Client: A tryptophan sits in a loop at the binding site of my target, a DUF1905 domain-containing protein from the Terrabacteria group. How does my 65-residue minibinder meet it?

Target: MTLTFSGRLWYWAGPAPWYFISVPPEQCHDLHAASRLVSYGWGMMPVRARIGDTTWKTSLFPQEDRYIVPIKASIRKAERLQQDDEVTVQLAMRS

Starting design: QSYFYYYLKQGKSEFEFMMEVISRYQVLQAKRAGIGPENVEEAEIDPADIDDETFEEIAKEVMSQ

Here is the predicted structure of the unmutated complex.
Amino acid sequence: MTLTFSGRLWYWAGPAPWYFISVPPEQCHDLHAASRLVSYGWGMMPVRARIGDTTWKTSLFPQEDRYIVPIKASIRKAERLQQDDEVTVQLAMRS
Amino acid sequence: QSYFYYYLKQGKSEFEFMMEVISRYQVLQAKRAGIGPENVEEAEIDPADIDDETFEEIAKEVMSQ
């Protein structure tokens, strides 16, 4: 299963800083169905993510009844991303 | 281990609790790498690589505060 969406890059201050992009609500239904098969630990979902020409392995974090994508520093540098940018993300579920 | 127990004891959302655990893990890994705590984001830690036992151990410490 693969998803493509756009979302705003947003900042989480702490206790340590993180950057995320939220999965739109309409696509979370597909993720909830998939989570019954692949989630681990505290509800994280393993994915392969792509922004532009950069692909990396990460996990979706659950937030309430939604999912969010952590965007680590190396990816933000490679794709020149800044807070509040509208970013297109592709996700592929990993097993 | 049950998220529900830790969530209720701390009065925090599940997301906030999870982020506290991950943040403590990041600080530990940064110390091992000689990186100051203010530079933890740049440690390139993938939370998916945290093993379940380490996650649970830190989670219990967070809940004990």

Consultant: That is target W42, which touches binder Y3, F17, F55 and A59. The binder's second helix also covers target W12, W18, F20 and F61, and the following loop reaches target K72 and R76. Every structure and outcome here is computed, not measured.

Client: Would dropping F15I/E41K mean missing a better predicted binder?

Consultant: No, drop it; predicted binding declines. Binder F15 lies against target W12, F20, Q63 and I68, and binder E41 forms a salt bridge with target R76. Lysine might repel that arginine, but the variant cannot be placed reliably, and either mutation could be responsible.

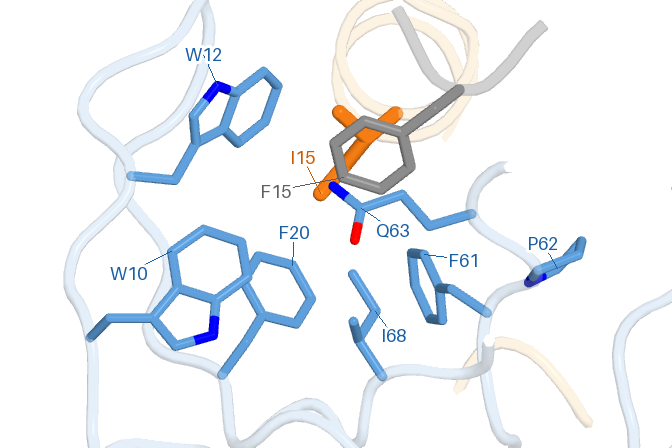
F15I near target W12, F20, Q63 and I68, with the old side chain gray, the new one orange and target residues blue. Throughout, dashed lines are the polar contacts of just the one model drawn; some don't hold up in repeat predictions, and the text doesn't count them.

Client: Does M18V reduce predicted binding?

Consultant: No, predicted binding holds, so the start remains the current lead. The shorter valine trades target M44, F61 and P62 for W42. New contacts from the binder's loop to target A16 and W18 may compensate.

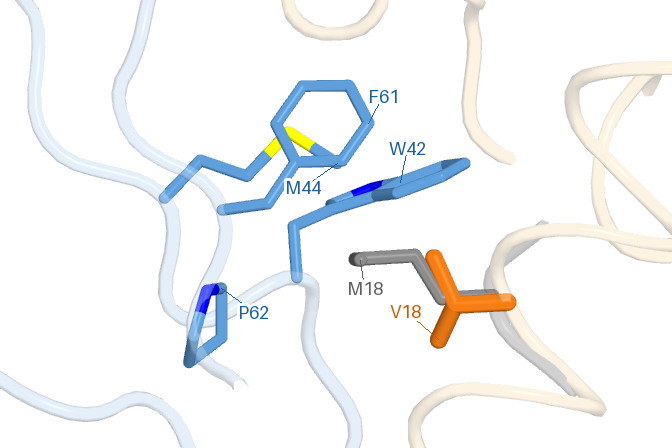
M18V with target W42, M44, F61 and P62.

Client: Hypothetically, would F15A make modelled binding worse or better?

Consultant: Neither, so F15 stays. Alanine keeps only target Q63, while binder M19 and E20 pick up target W10 and W12, perhaps making up for the missing ring.

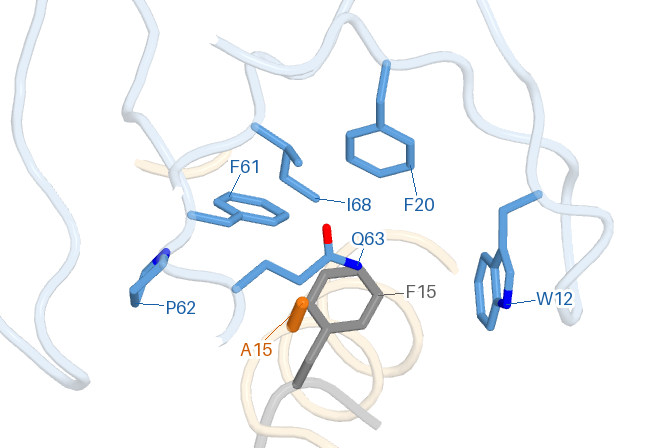
F15A with target W12, F20, Q63 and I68.

Client: Does R24S/E56N reduce the expected affinity?

Consultant: No, predicted affinity increases, making this the current lead. Neither position holds a steady target contact before or after. Binder I45 gains target W18 and binder I22 loses target M44, which hardly explains the improvement.

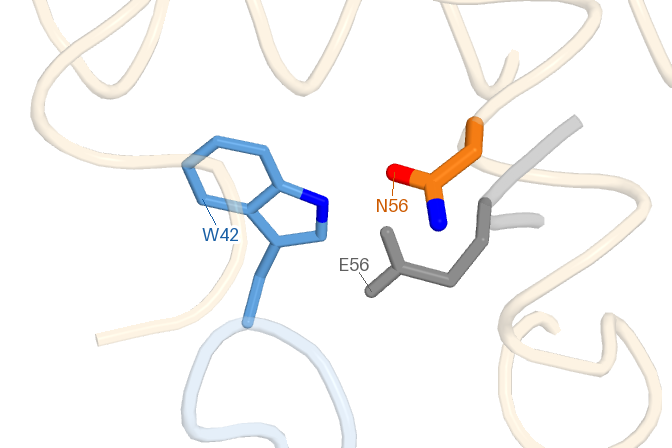
E56N beside target W42.

Client: Does Y3M lose or gain predicted affinity relative to the current lead?

Consultant: Neither, and it is not kept. The tyrosine rests on target W42 whereas methionine finds no lasting partner, suggesting that this contact is dispensable.

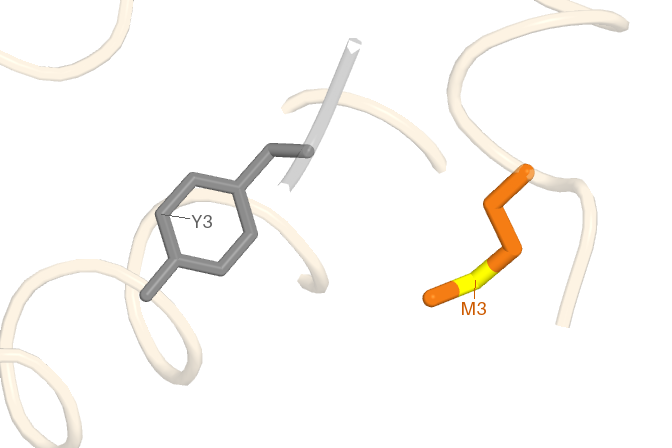
Y3M, with the old binder laid onto the new pose and no target residue close enough to draw.

Client: Does S23L/P47R push computed affinity up or down?

Consultant: Down, so both are left behind. Binder S23 fits against target P15 and A16, and binder P47 against target M44 and F61. Larger side chains may crowd these spots, but the variant has no trustworthy placement to show it.

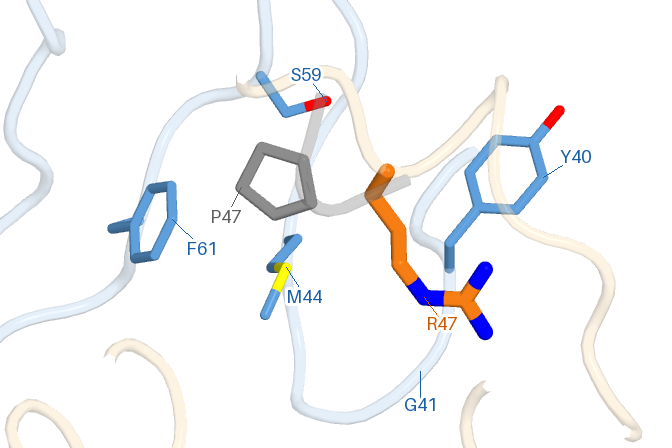
P47R with target Y40, M44, S59 and F61.

Client: I'm tempted to drop S2N. Would I miss a better binder?

Consultant: No, it is predicted to bind about the same, so drop it. Neither side chain engages the target steadily from this end of the binder.

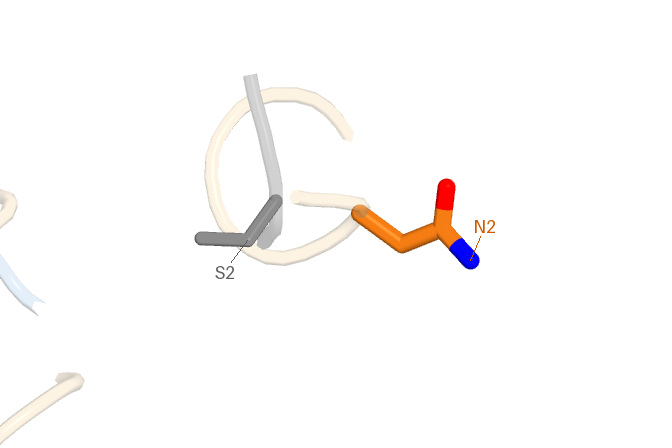
S2N, with the old binder overlaid on the new pose and no target residue in range.

Client: Does E44Q reduce binding in the prediction?

Consultant: No, it increases predicted binding and becomes the current lead. This loop glutamate only grazes target K72 and S74, while the neutral glutamine lies against target W18. The loop seems to settle differently: binder D46 forms a salt bridge with target K72, and binder P47 gains target W18 plus a backbone hydrogen bond to target S59.

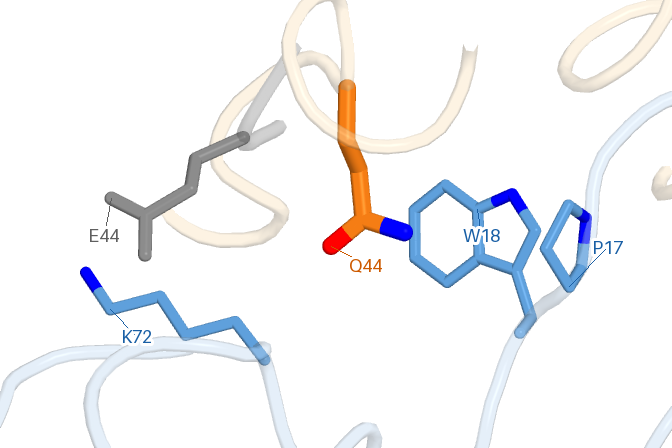
E44Q near target P17, W18 and K72, with the old binder overlaid on the new pose.

Client: Would E14K make modelled binding worse or better?

Consultant: Better, and it is carried forward. The glutamate in the second helix has no steady partner. Lysine lies along target W42 and hydrogen-bonds to its backbone, probably because a long hydrocarbon stem suits the ring and an amine suits the carbonyl.

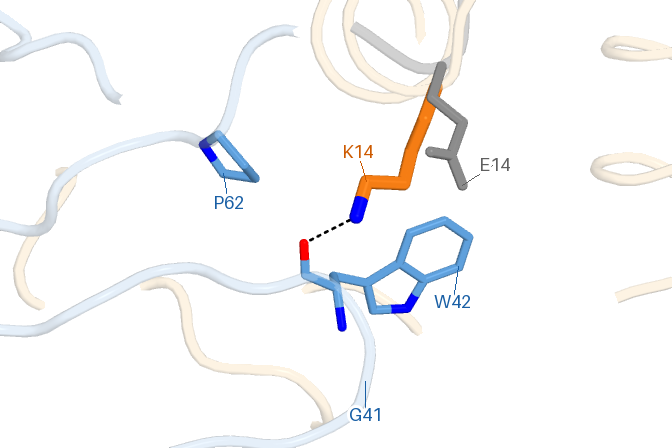
E14K with target G41, W42 and P62.

Client: Does E20L/P47T reduce the expected affinity?

Consultant: No, predicted affinity seems steady, and the current lead stands. Binder position 20 goes from brushing target W12 to touching P15. Binder T47 keeps target W18 and F61, loses P70 and adds hydrogen bonds with T58 and S59. Losing the salt bridge to target K72 may offset the gains.

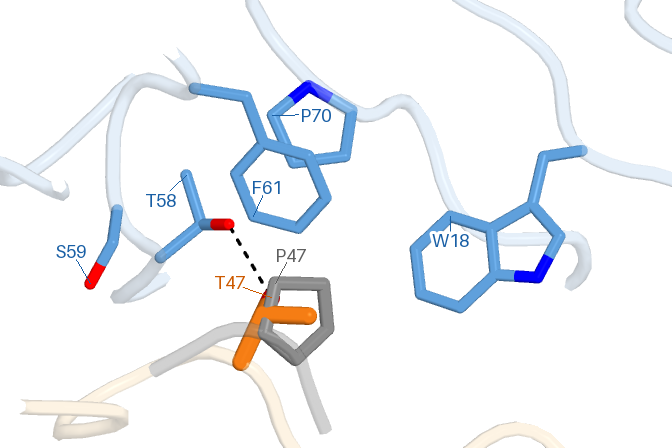
P47T with target W18, T58, S59, F61 and P70.

Client: Does K14W/E20Y lose or gain affinity against the current lead?

Consultant: It is predicted to lose a great deal and is discarded. Binder W14 keeps lysine's contacts with target W42, but binder F4 and F17 lose theirs, possibly through crowding. Binder Y20 gives up a faint contact with target W12. Neither mutation can be blamed alone.

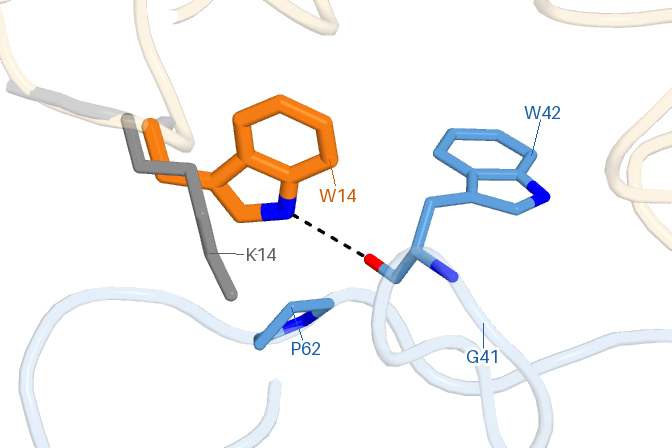
K14W with target G41, W42 and P62.

Client: In your opinion, does I50S push computed affinity up or down?

Consultant: Far down, so I50 stays. This loop isoleucine only skims target M44, S59 and F61, and serine makes no steady contact. Such light contacts hardly explain so large a loss; the hydrophobic side chain may support the loop's shape.

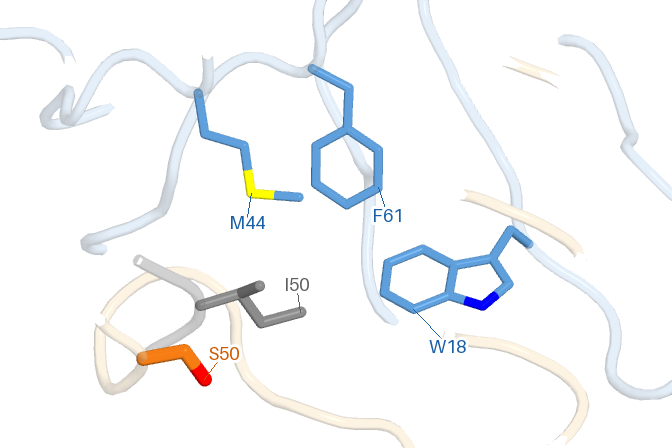
I50S with target W18, M44 and F61.

Client: Would leaving out L8K cost me a better binder?

Consultant: No, leave it out; expected binding is about the same. This position in the first helix has no steady hold on the target with either residue.

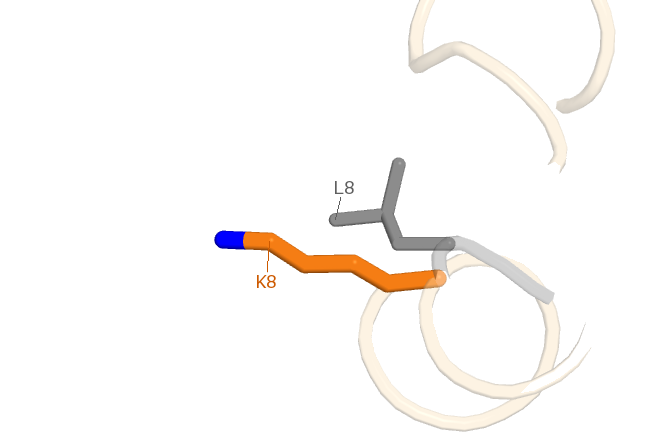
L8K, with no target residue close enough to draw.

Client: Does F15T/N56F reduce predicted binding?

Consultant: Yes, sharply, so neither is kept. Binder T15 leaves target F20 and I68, keeps Q63 and hydrogen-bonds to the backbone of target P62. In the current lead, binder N56 hydrogen-bonds to target W42, which phenylalanine's side chain cannot do. Since F15A is tolerated in the starting design, losing that ring may not be the whole cause.

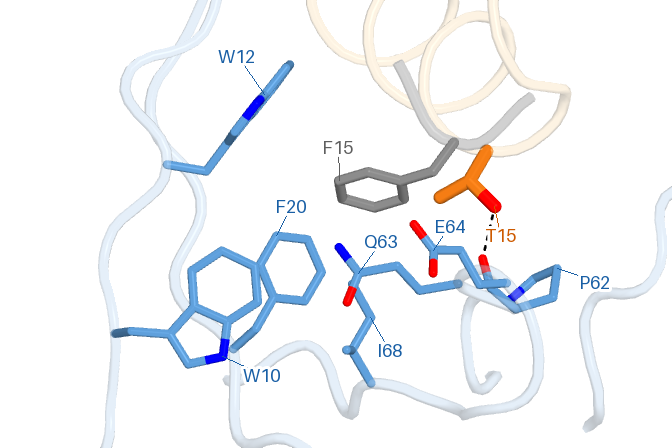
F15T with target F20, P62, Q63 and I68.

Client: Hypothetically, would F4Y make computed binding worse or better?

Consultant: Neither, so the current lead stands. Both rings reach from the first helix to target W42, and the hydroxyl adds no evident contact.

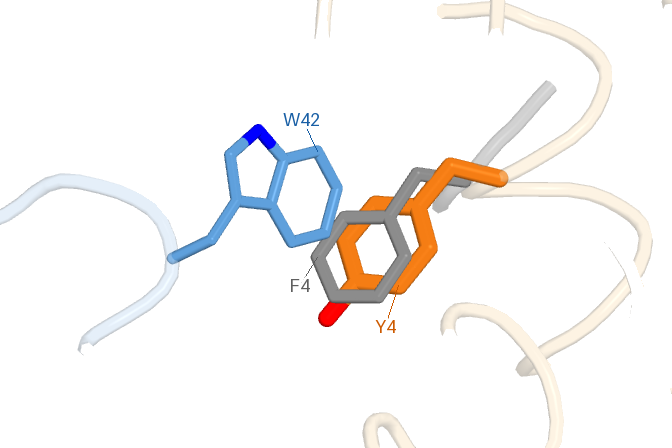
F4Y beside target W42.

Client: Does V40I/I45P reduce the modelled affinity?

Consultant: No, modelled affinity rises, and both join the current lead. Binder position 40 shifts from target A16 to P17, while position 45 still just brushes target W18. The salt bridge to target K72 disappears. Isoleucine may fit better, or proline may stiffen the loop; the pair leaves that open.

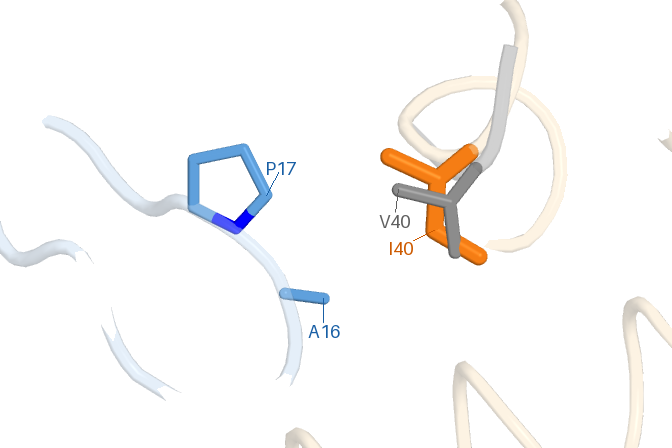
V40I with target A16 and P17.

Client: Does F4Y/Q10S lose or gain affinity relative to that design?

Consultant: It gains predicted affinity, and both are kept. Binder Y4 adds target Y40 to W42, binder Y7 reaches target W42, and binder K14 moves its hydrogen bond to the backbone of target G41. Binder position 10 has no steady contact either way. F4Y alone is neutral in the earlier background, so it cannot simply take the credit.

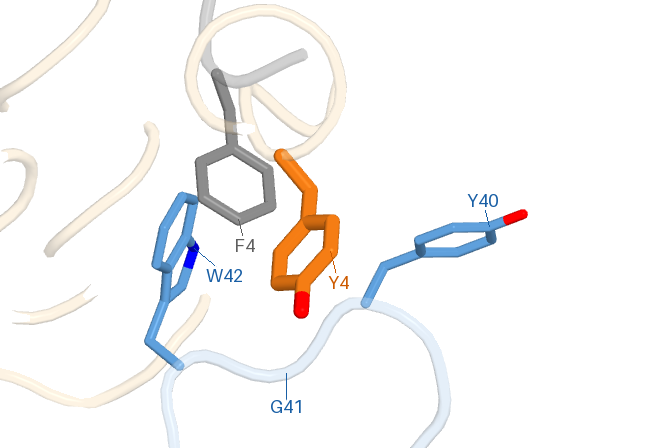
F4Y near target Y40, G41 and W42, with the old binder overlaid on the new pose.

Client: Does K14I/E41W push expected affinity up or down?

Consultant: Steeply down, so it is set aside. Binder I14 still touches target W42 but loses the hydrogen bond to target G41. Binder W41 still touches target A73 but loses the salt bridge with target R76. Nonpolar contact seems a poor substitute for at least one of these polar links.

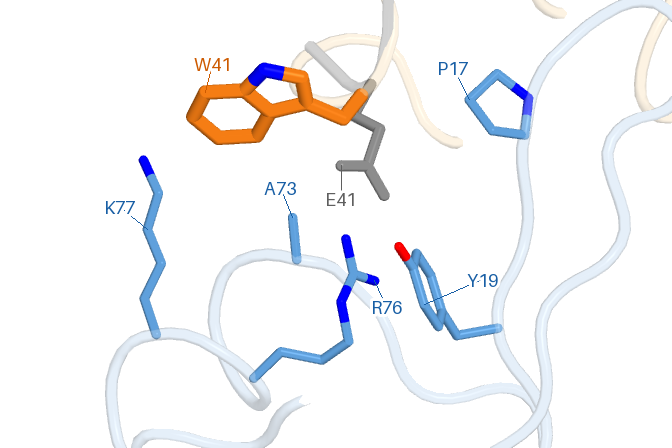
E41W with target P17, Y19, A73 and R76.

Client: Which design comes out best overall?

Consultant: The one carrying F4Y/Q10S/E14K/R24S/V40I/E44Q/I45P/E56N. It is predicted to bind far better than the start, with a confidently modelled interface.

Final design: QSYYYYYLKSGKSKFEFMMEVISSYQVLQAKRAGIGPENIEEAQPDPADIDDETFNEIAKEVMSQ

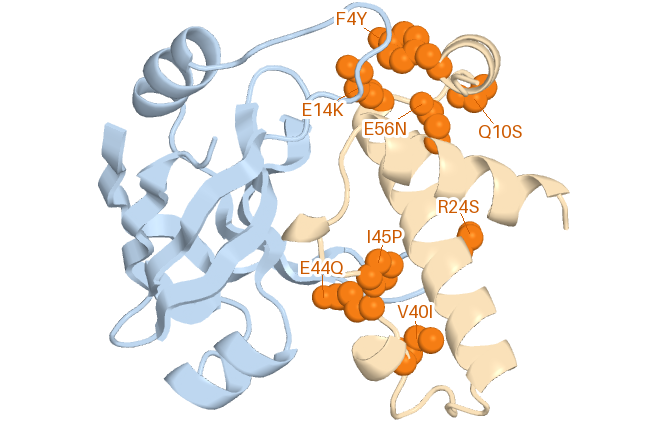
The final complex, with the target pale blue, the binder pale orange and side chains that differ from the start as orange spheres.

Client: What does this target want from a binder?

Consultant: The predictions favor surrounding target W42 with aromatic and nonpolar side chains, here binder Y4, Y7, F17, M18 and F55. Binder K14, D52 and N56 add hydrogen bonds to the same target loop, and lysine at 14 helps even as a single mutation. Hydrophobic binder F15, M19 and I22 cover the patch formed by target W12, W18, F20 and F61, although F15A and M18V are each tolerated in the starting design.

In the binder's loop, they favor glutamine over glutamate at 44, beside target W18, and isoleucine over serine at 50. The best design also keeps binder E41 opposite target R76 and binder P47 against target W18 and F61.

They argue against I50S most directly. With evidence only from paired mutations, they also discourage bulky nonpolar residues at binder positions 14 and 56, and giving up the acid at 41.